The target is a CsbD-like protein from Bacilli. Its binding site is a mostly helical surface, with hydrophobic side chains bordered by charged ones.

Target sequence: MSLENKFNQLKGSVKEGLGKLTGNEKLQAEGFTEKVVSKVKEAAEDAFDGVKNVASVVADKAADVKMQ

Starting design, a 93-residue minibinder: SPGERRIARAIGKLVDTAREILGAIRNSLSSKIVDDLEDQIDDLDDGRVSGSLDDTLDDAEREARSKSEIVRNLVNPLILALNIAKIVILILN

Predicted starting complex, target first:
């Protein structure tokens, strides 16, 4: 499975999981729950950014190998 | 590389958050579920995905269904954090 497909799988899994968390407005207003949900969202964003960077580097290297 | 460092940091944040959640609800869960989750968290922190991770998360979700609304709603972000860490580790390996 390509890195692009793995990235799309991560994005879909995060979107689905976050949807489950944001469906209850009362629970989102609770301090501890809101804090830990926010931390997971921030870490997921860091993961997305990191995977995009790695996928970009791998794609550039794959293109170089094909031209050899 | 910068991307790999960012990914390692993200895994660390996810694991730390999962530990924080587990600490808050551990007294509401069976000792077996707590121990299994701690083992899985440790494996993910080391960059390993155990073959029993999915089963452990399913068991935790199932047990949480019989608990208070607060416990149920904290288990969901715990499971999400560990699933993200799993997928990210598998992408790098």
């Amino acid at each position: 499975m390509s890195l692009e497909n793995k990235f799309n799988q991560l994005k879909g899994s995060v979107k689905e999981g976050l949807g489950k968390l944001t469906g209850n407005e009362k629970l989102q207003a609770e301090g501890f729950t809101e804090k830990v949900v926010s931390k997971v969202k921030e870490a997921a964003e860091d993961a997305f950014d990191g995977v995009k960077n790695v996928a970009s580097v791998v794609a550039d290297k794959a293109a170089d190998v094909k031209m050899q | 590389s910068p991307g790999e460092r960012r990914i390692a940091r993200a895994i660390g944040k996810l694991v730390d958050t999962a530990r924080e959640i587990l600490g808050a609800i551990r007294n509401s869960l069976s000792s077996k579920i707590v121990d299994d989750l701690e083992d899985q968290i440790d494996d993910l922190d080391d960059g390993r995905v155990s073959g029993s991770l999915d089963d452990t998360l399913d068991d935790a979700e199932r047990e949480a269904r019989s608990k208070s609304e607060i416990v149920r709603n904290l288990v969901n972000p715990l499971i999400l954090a560990l699933n993200i860490a799993k997928i990210v580790i598998l992408i790098l390996n």

The binder meets this site with helices 1 and 4. Each trial mutates the parent, meaning the best design so far. All structures and binding outcomes here are computed, with no experimental measurements behind them.

## Trial 1: I21A and P77Y

True or false: compared with the parent, I21A with P77Y changes binding very little.

Prediction: False; binding deteriorates sharply. In the parent, binder Ile21 rests on target Val36, and binder Pro77 on target Leu21 and Val37. The variant has no reliable pose. Alanine may leave a gap, while tyrosine may crowd its neighbours.

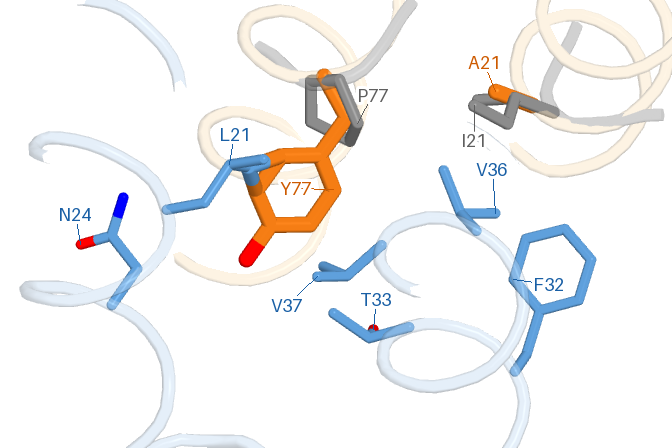
P77Y and I21A near target Leu21, Val36 and Val37, with old side chains gray, new ones orange and target residues blue. The close-ups each come from a single predicted structure, whose polar contacts are dashed; the text counts only contacts that most of the models share.

## Trial 2: E20P and I70L

Should E20P with I70L be avoided?

Prediction: Yes, binding drops steeply. Binder Glu20 lies against target Phe32 and forms salt bridges with Lys35 and Lys39, while binder Ile70 only grazes target Glu30. No dependable complex emerges. Proline removes the charge and may kink helix 1, making it the likelier cause.

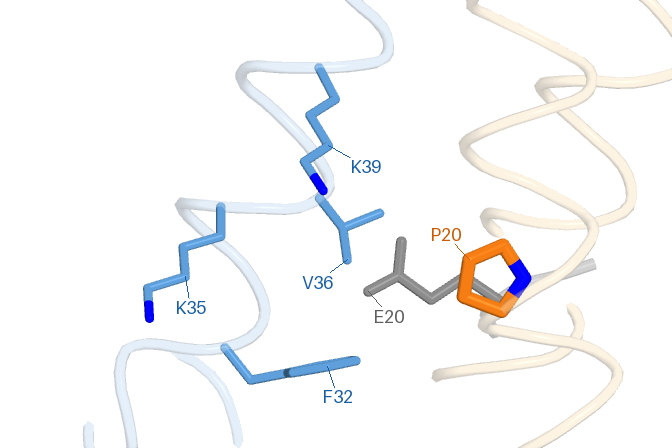
E20P beside target Phe32, Lys35 and Lys39.

## Trial 3: G3R and P77W

Would the G3R and P77W variant be a stronger or a weaker candidate?

Prediction: Much weaker, it seems. Binder Gly3 makes a backbone hydrogen bond to target Asn53 in the parent, but the variant's placement is uncertain. Both mutations add bulk, and tryptophan may be too large for the space by target Leu21 and Val37.

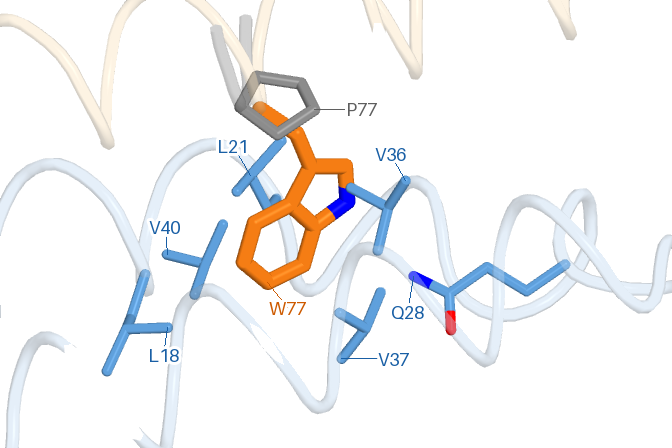
P77W near target Leu21, Val36 and Val37.

## Trial 4: R6T and E69W

What do R6T and E69W mean for binding?

Prediction: Essentially unaltered binding. Binder Thr6 keeps arginine's contacts with target Asp46 and Gly50 but loses Asp49. Binder Glu69 hardly reaches the target, whereas Trp69 lies on target Gly17, Leu18 and Leu21. The pose shifts and helix 4 exchanges partners, so gains and losses may cancel. The parent stays.

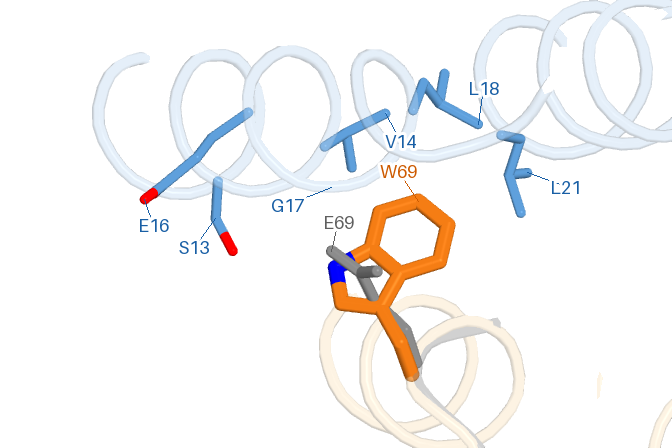
E69W near target Gly17, Leu18 and Leu21, with the old binder overlaid on the new pose.

## Trial 5: E20D and V88Q

In the computational model, do E20D and V88Q tighten or loosen the complex?

Prediction: They loosen it greatly, leaving no trustworthy pose. Aspartate keeps the charge of binder Glu20 but may fall short of target Lys35 and Lys39. Glutamine puts a polar group where binder Val88 touches hydrophobic target Leu10.

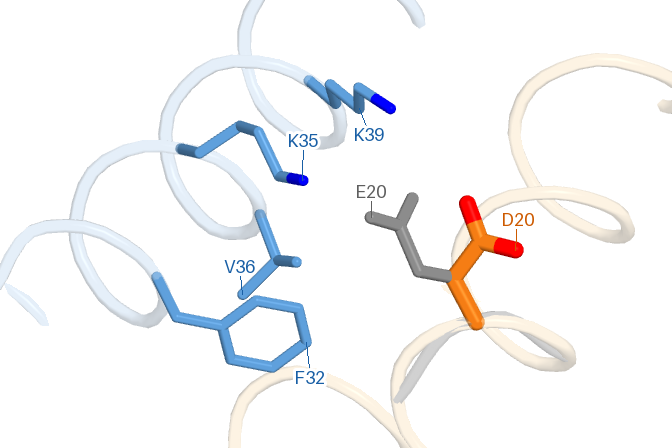
E20D beside target Lys35 and Lys39, with the variant overlaid on the parent's pose.

## Trial 6: I21M and E69I

Would the I21M and E69I variant be preferred over the parent?

Prediction: No, the parent binds far better. Flexible methionine replaces branched binder Ile21 against target Val36, and binder residue 69, barely in reach of target Asn24, loses its charge. The variant cannot be placed reliably, and these sparse contacts do not explain so large a loss.

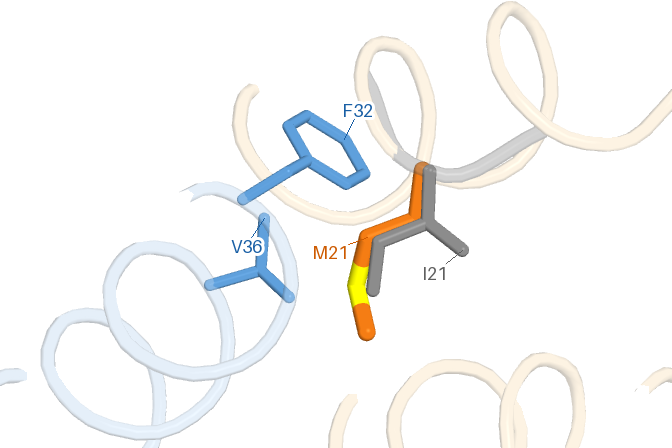
I21M near target Phe32 and Val36, with the variant overlaid on the parent's pose.

## Trial 7: E20L and E69Y

True or false: E20L with E69Y makes little difference to binding.

Prediction: False; binding deteriorates. The pose is again uncertain. Leucine at binder position 20 could suit target Phe32, but cannot form salt bridges with Lys35 and Lys39. The tyrosine's share of the loss is unknown.

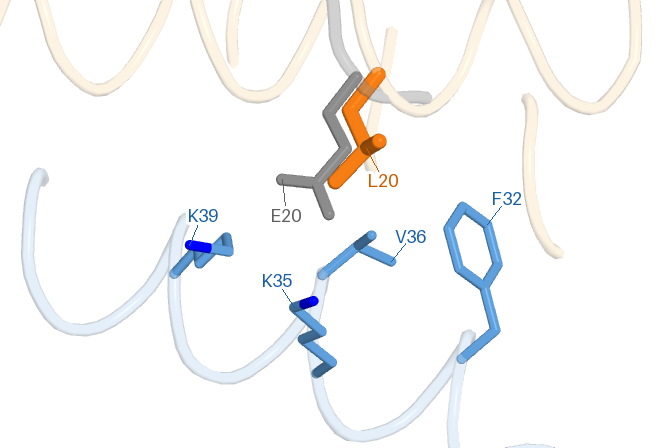
E20L beside target Phe32, Lys35 and Lys39.

## Trial 8: I7L and A10V

Should I7L with A10V be avoided?

Prediction: No, the pair boosts binding. Binder Leu7 keeps target Gly50 and Val51 and adds Ala47. Binder Val10 keeps target Asp46 and Ala47 and adds Ala43. The target's alanines and glycine leave a shallow surface, which these side chains probably fill more snugly. Binder Ile84 also gains target Leu10 and Ala44. This variant becomes the parent.

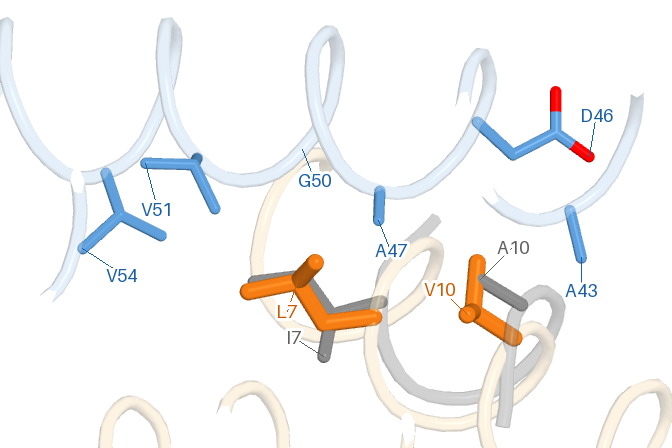
I7L and A10V against target Ala43, Ala47, Gly50 and Val51.

## Trial 9: E69Q and I84E

Would E69Q with I84E make a stronger or a weaker candidate?

Prediction: Far weaker, it seems, with no credible pose. In this parent, binder Glu69 has a salt bridge to target Lys26, which neutral glutamine cannot keep. Binder Ile84 nestles among target Leu10, Val14 and Ala44, where burying a glutamate's charge is probably costly.

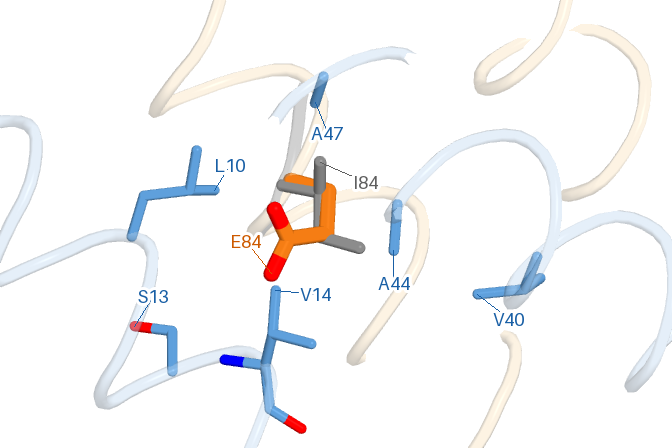
I84E among target Leu10, Val14 and Ala44, with the variant overlaid on the parent's pose.

## Trial 10: V10A and E69Y

What is the binding consequence of V10A with E69Y?

Prediction: Reduced binding. Binder Ala10 no longer reaches target Ala43. Binder Tyr69 gives up the salt bridge to target Lys26, instead touching Gly17 and hydrogen bonding to Lys20. The pose shifts, and binder Leu7 loses target Val51. The new contacts apparently fail to compensate.

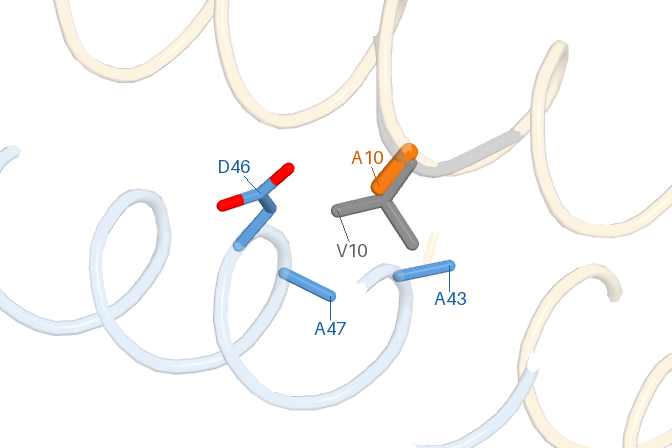
V10A near target Ala43, Asp46 and Ala47, with the old binder overlaid on the new pose.

## Trial 11: I21L and N76D

Do I21L and N76D tighten or loosen the modelled complex?

Prediction: They loosen it, and the pose becomes unreliable. Leucine moves the branch point of binder Ile21, perhaps fitting target Val36 less well. Binder Asn76, which only brushes target Lys20 and Leu21, gains a negative charge. The contacts give no clear cause.

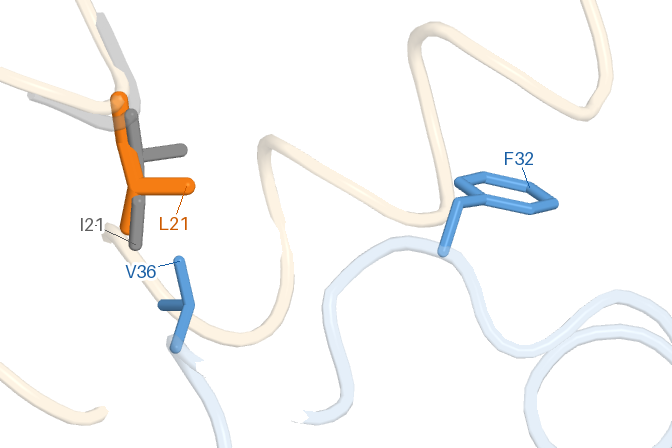
I21L near target Phe32 and Val36.

## Trial 12: L7W and K13R

Would L7W with K13R be preferred for engaging the target?

Prediction: No, the parent binds better. Binder Trp7 reaches target Val54 but loses Ala47. Binder Arg13 keeps lysine's salt bridge to target Asp46 and adds one to Glu42. However, binder Ile84 loses target Leu10, and binder Ile91 loses target Leu3. The bulky ring may disturb the fit nearby.

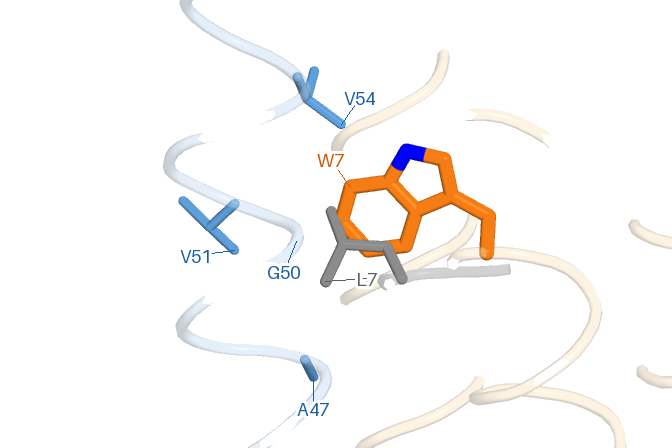
L7W near target Ala47, Val51 and Val54, with the old binder overlaid on the new pose.

## Trial 13: R6Q and I70R

True or false: R6Q with I70R leaves binding much as it is.

Prediction: False; binding improves. Binder Gln6 trades arginine's salt bridge to target Asp46 for hydrogen bonds to that residue's backbone and to Asn53. Binder Arg70 forms a salt bridge with target Glu30, which isoleucine scarcely touches. Either change could help by matching a polar part of the target. Both are carried forward.

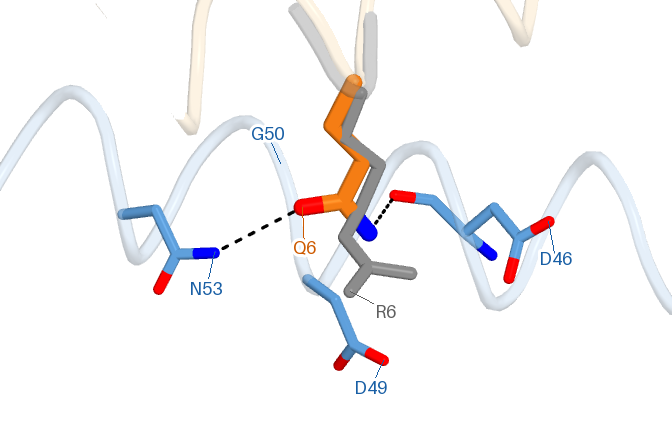
R6Q beside target Asp46, Asp49, Gly50 and Asn53.

## Trial 14: E61R and P77T

Should E61R with P77T be avoided?

Prediction: No, the pair boosts binding. Unlike proline, binder Thr77 misses target Leu21, but it keeps Val37 and adds Val36 and Val40. Compact threonine may fit these valines well and ease strain in helix 4. On helix 3, binder Glu61 has no lasting contact, while Arg61 leans on target Lys20 despite their like charges, so its benefit is unclear. Both mutations join the parent.

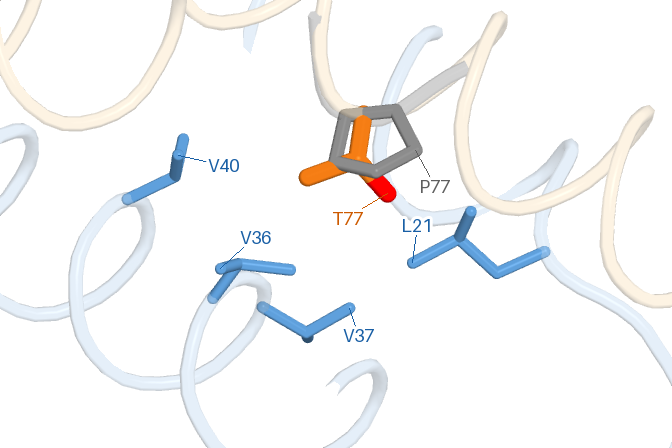
P77T near target Leu21, Val36, Val37 and Val40.

## Trial 15: V10A and E20H

Would the V10A and E20H variant be a stronger or a weaker candidate?

Prediction: Much weaker, it seems. Binder Ala10 keeps target Ala47 but loses Ala43 and Asp46. Binder His20 lacks glutamate's salt bridges to target Lys35 and Lys39, and only skims the surface. Helix 1 probably loses grip in both places.

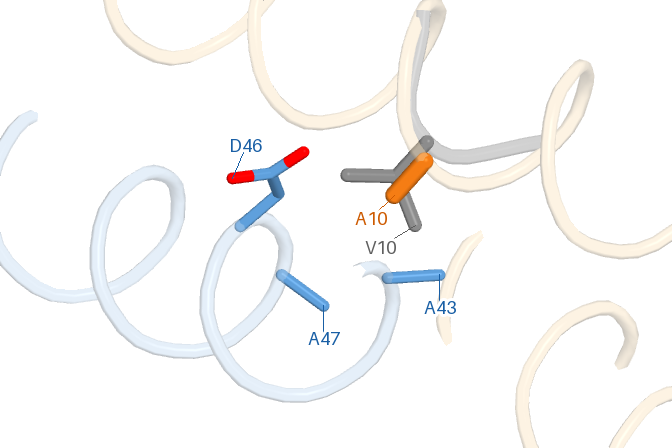
V10A near target Ala43, Asp46 and Ala47.

## Trial 16: L7Q and N73S

How do L7Q and N73S affect binding?

Prediction: Greatly reduced binding. Binder Gln7 hydrogen bonds to the backbone of target Ala47 but loses hydrophobic contact with Val51. Binder Ser73 touches target Leu27, giving up asparagine's contact with Leu21 and its hydrogen bond to the Thr22 backbone. Either loss could matter.

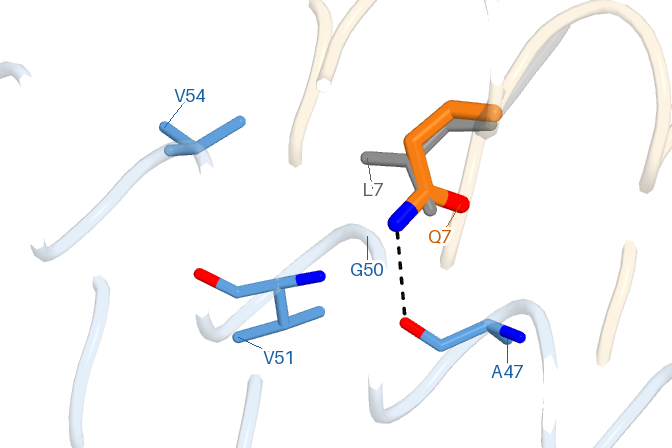
L7Q near target Ala47, Gly50 and Val51.

## Trial 17: Q6R and A24G

In the model, do Q6R and A24G tighten or loosen the complex?

Prediction: They loosen it. Binder Arg6 lacks glutamine's hydrogen bonds to target Asp46 and Asn53. Binder Gly24 loses the methyl group resting on target Phe32 and may make helix 1 less stable. The salt bridge from binder Glu69 to target Lys26 also disappears.

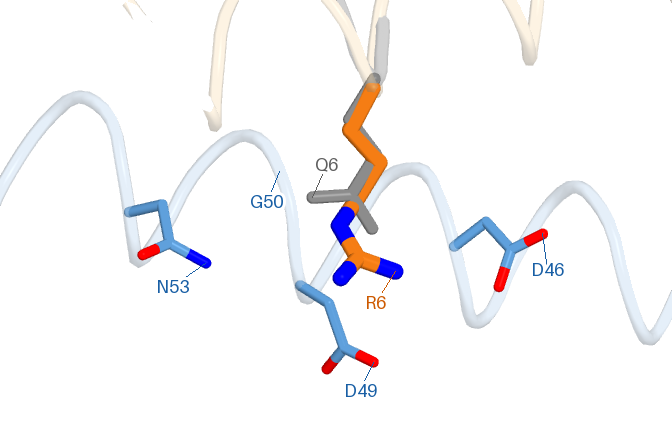
Q6R beside target Asp46, Asp49, Gly50 and Asn53.

## Trial 18: I87M and L90M

Would I87M with L90M be preferred over the parent?

Prediction: No, the parent binds better. Binder Met87 keeps target Gln9 and Leu10 and adds Ser13. Binder Met90 swaps leucine's packing against target Lys6 for a backbone hydrogen bond. These contacts do not clearly explain the decline, though methionine's flexibility may carry a cost.

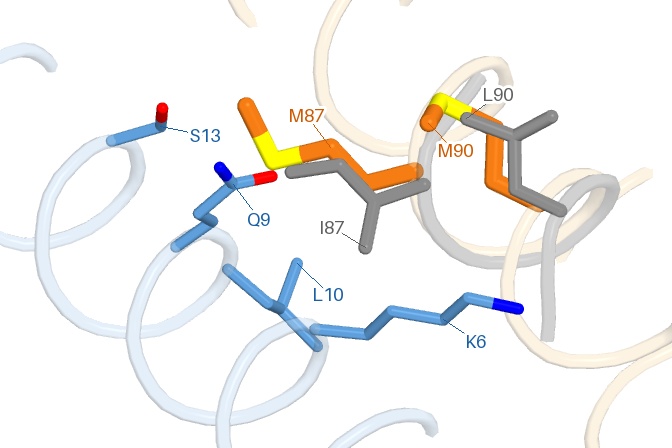
I87M and L90M near target Lys6, Gln9, Leu10 and Ser13.

## What this target wants

The overall best design comes from trial 14 and carries R6Q, I7L, A10V, E61R, I70R and P77T. It is predicted to bind far better than the starting design, with a confidently modelled interface.

Final sequence: SPGERQLARVIGKLVDTAREILGAIRNSLSSKIVDDLEDQIDDLDDGRVSGSLDDTLDDARREARSKSERVRNLVNTLILALNIAKIVILILN

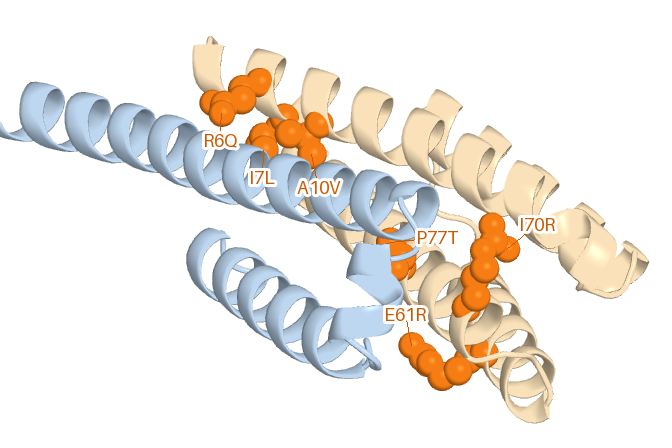
The final complex, with the target pale blue, the binder pale orange and side chains that differ from the start as orange spheres.

Every trial changes a pair of residues, so preferences at single positions are inferences.

On binder helix 1, the predictions favor moderately sized hydrophobic side chains: Leu7 and Val10 over the target's Ala43 to Val51 stretch, Ile21 on target Val36 and Ala24 on target Phe32. On helix 4 they favor compact Thr77 against the target's valines, with binder Leu80, Ile84, Ile87 and Ile91 covering the hydrophobic surface that includes target Leu3, Leu10, Val14 and Leu18.

Around this core, they favor matched polar partners. Binder Glu20 pairs with target Lys35 and Lys39, and every variant replacing it is predicted to bind worse. Binder Lys13, Glu69 and Arg70 pair with target Asp46, Lys26 and Glu30 respectively, while binder Gln6 and Asn73 supply hydrogen bonds.

The predictions argue against large aromatic rings at binder positions 7 and 77, shrinking position 10, and replacing Glu20 or Ile21, even with close relatives. They also disfavor polar or charged side chains at binder positions 7, 84 and 88, beside the target's hydrophobic surface.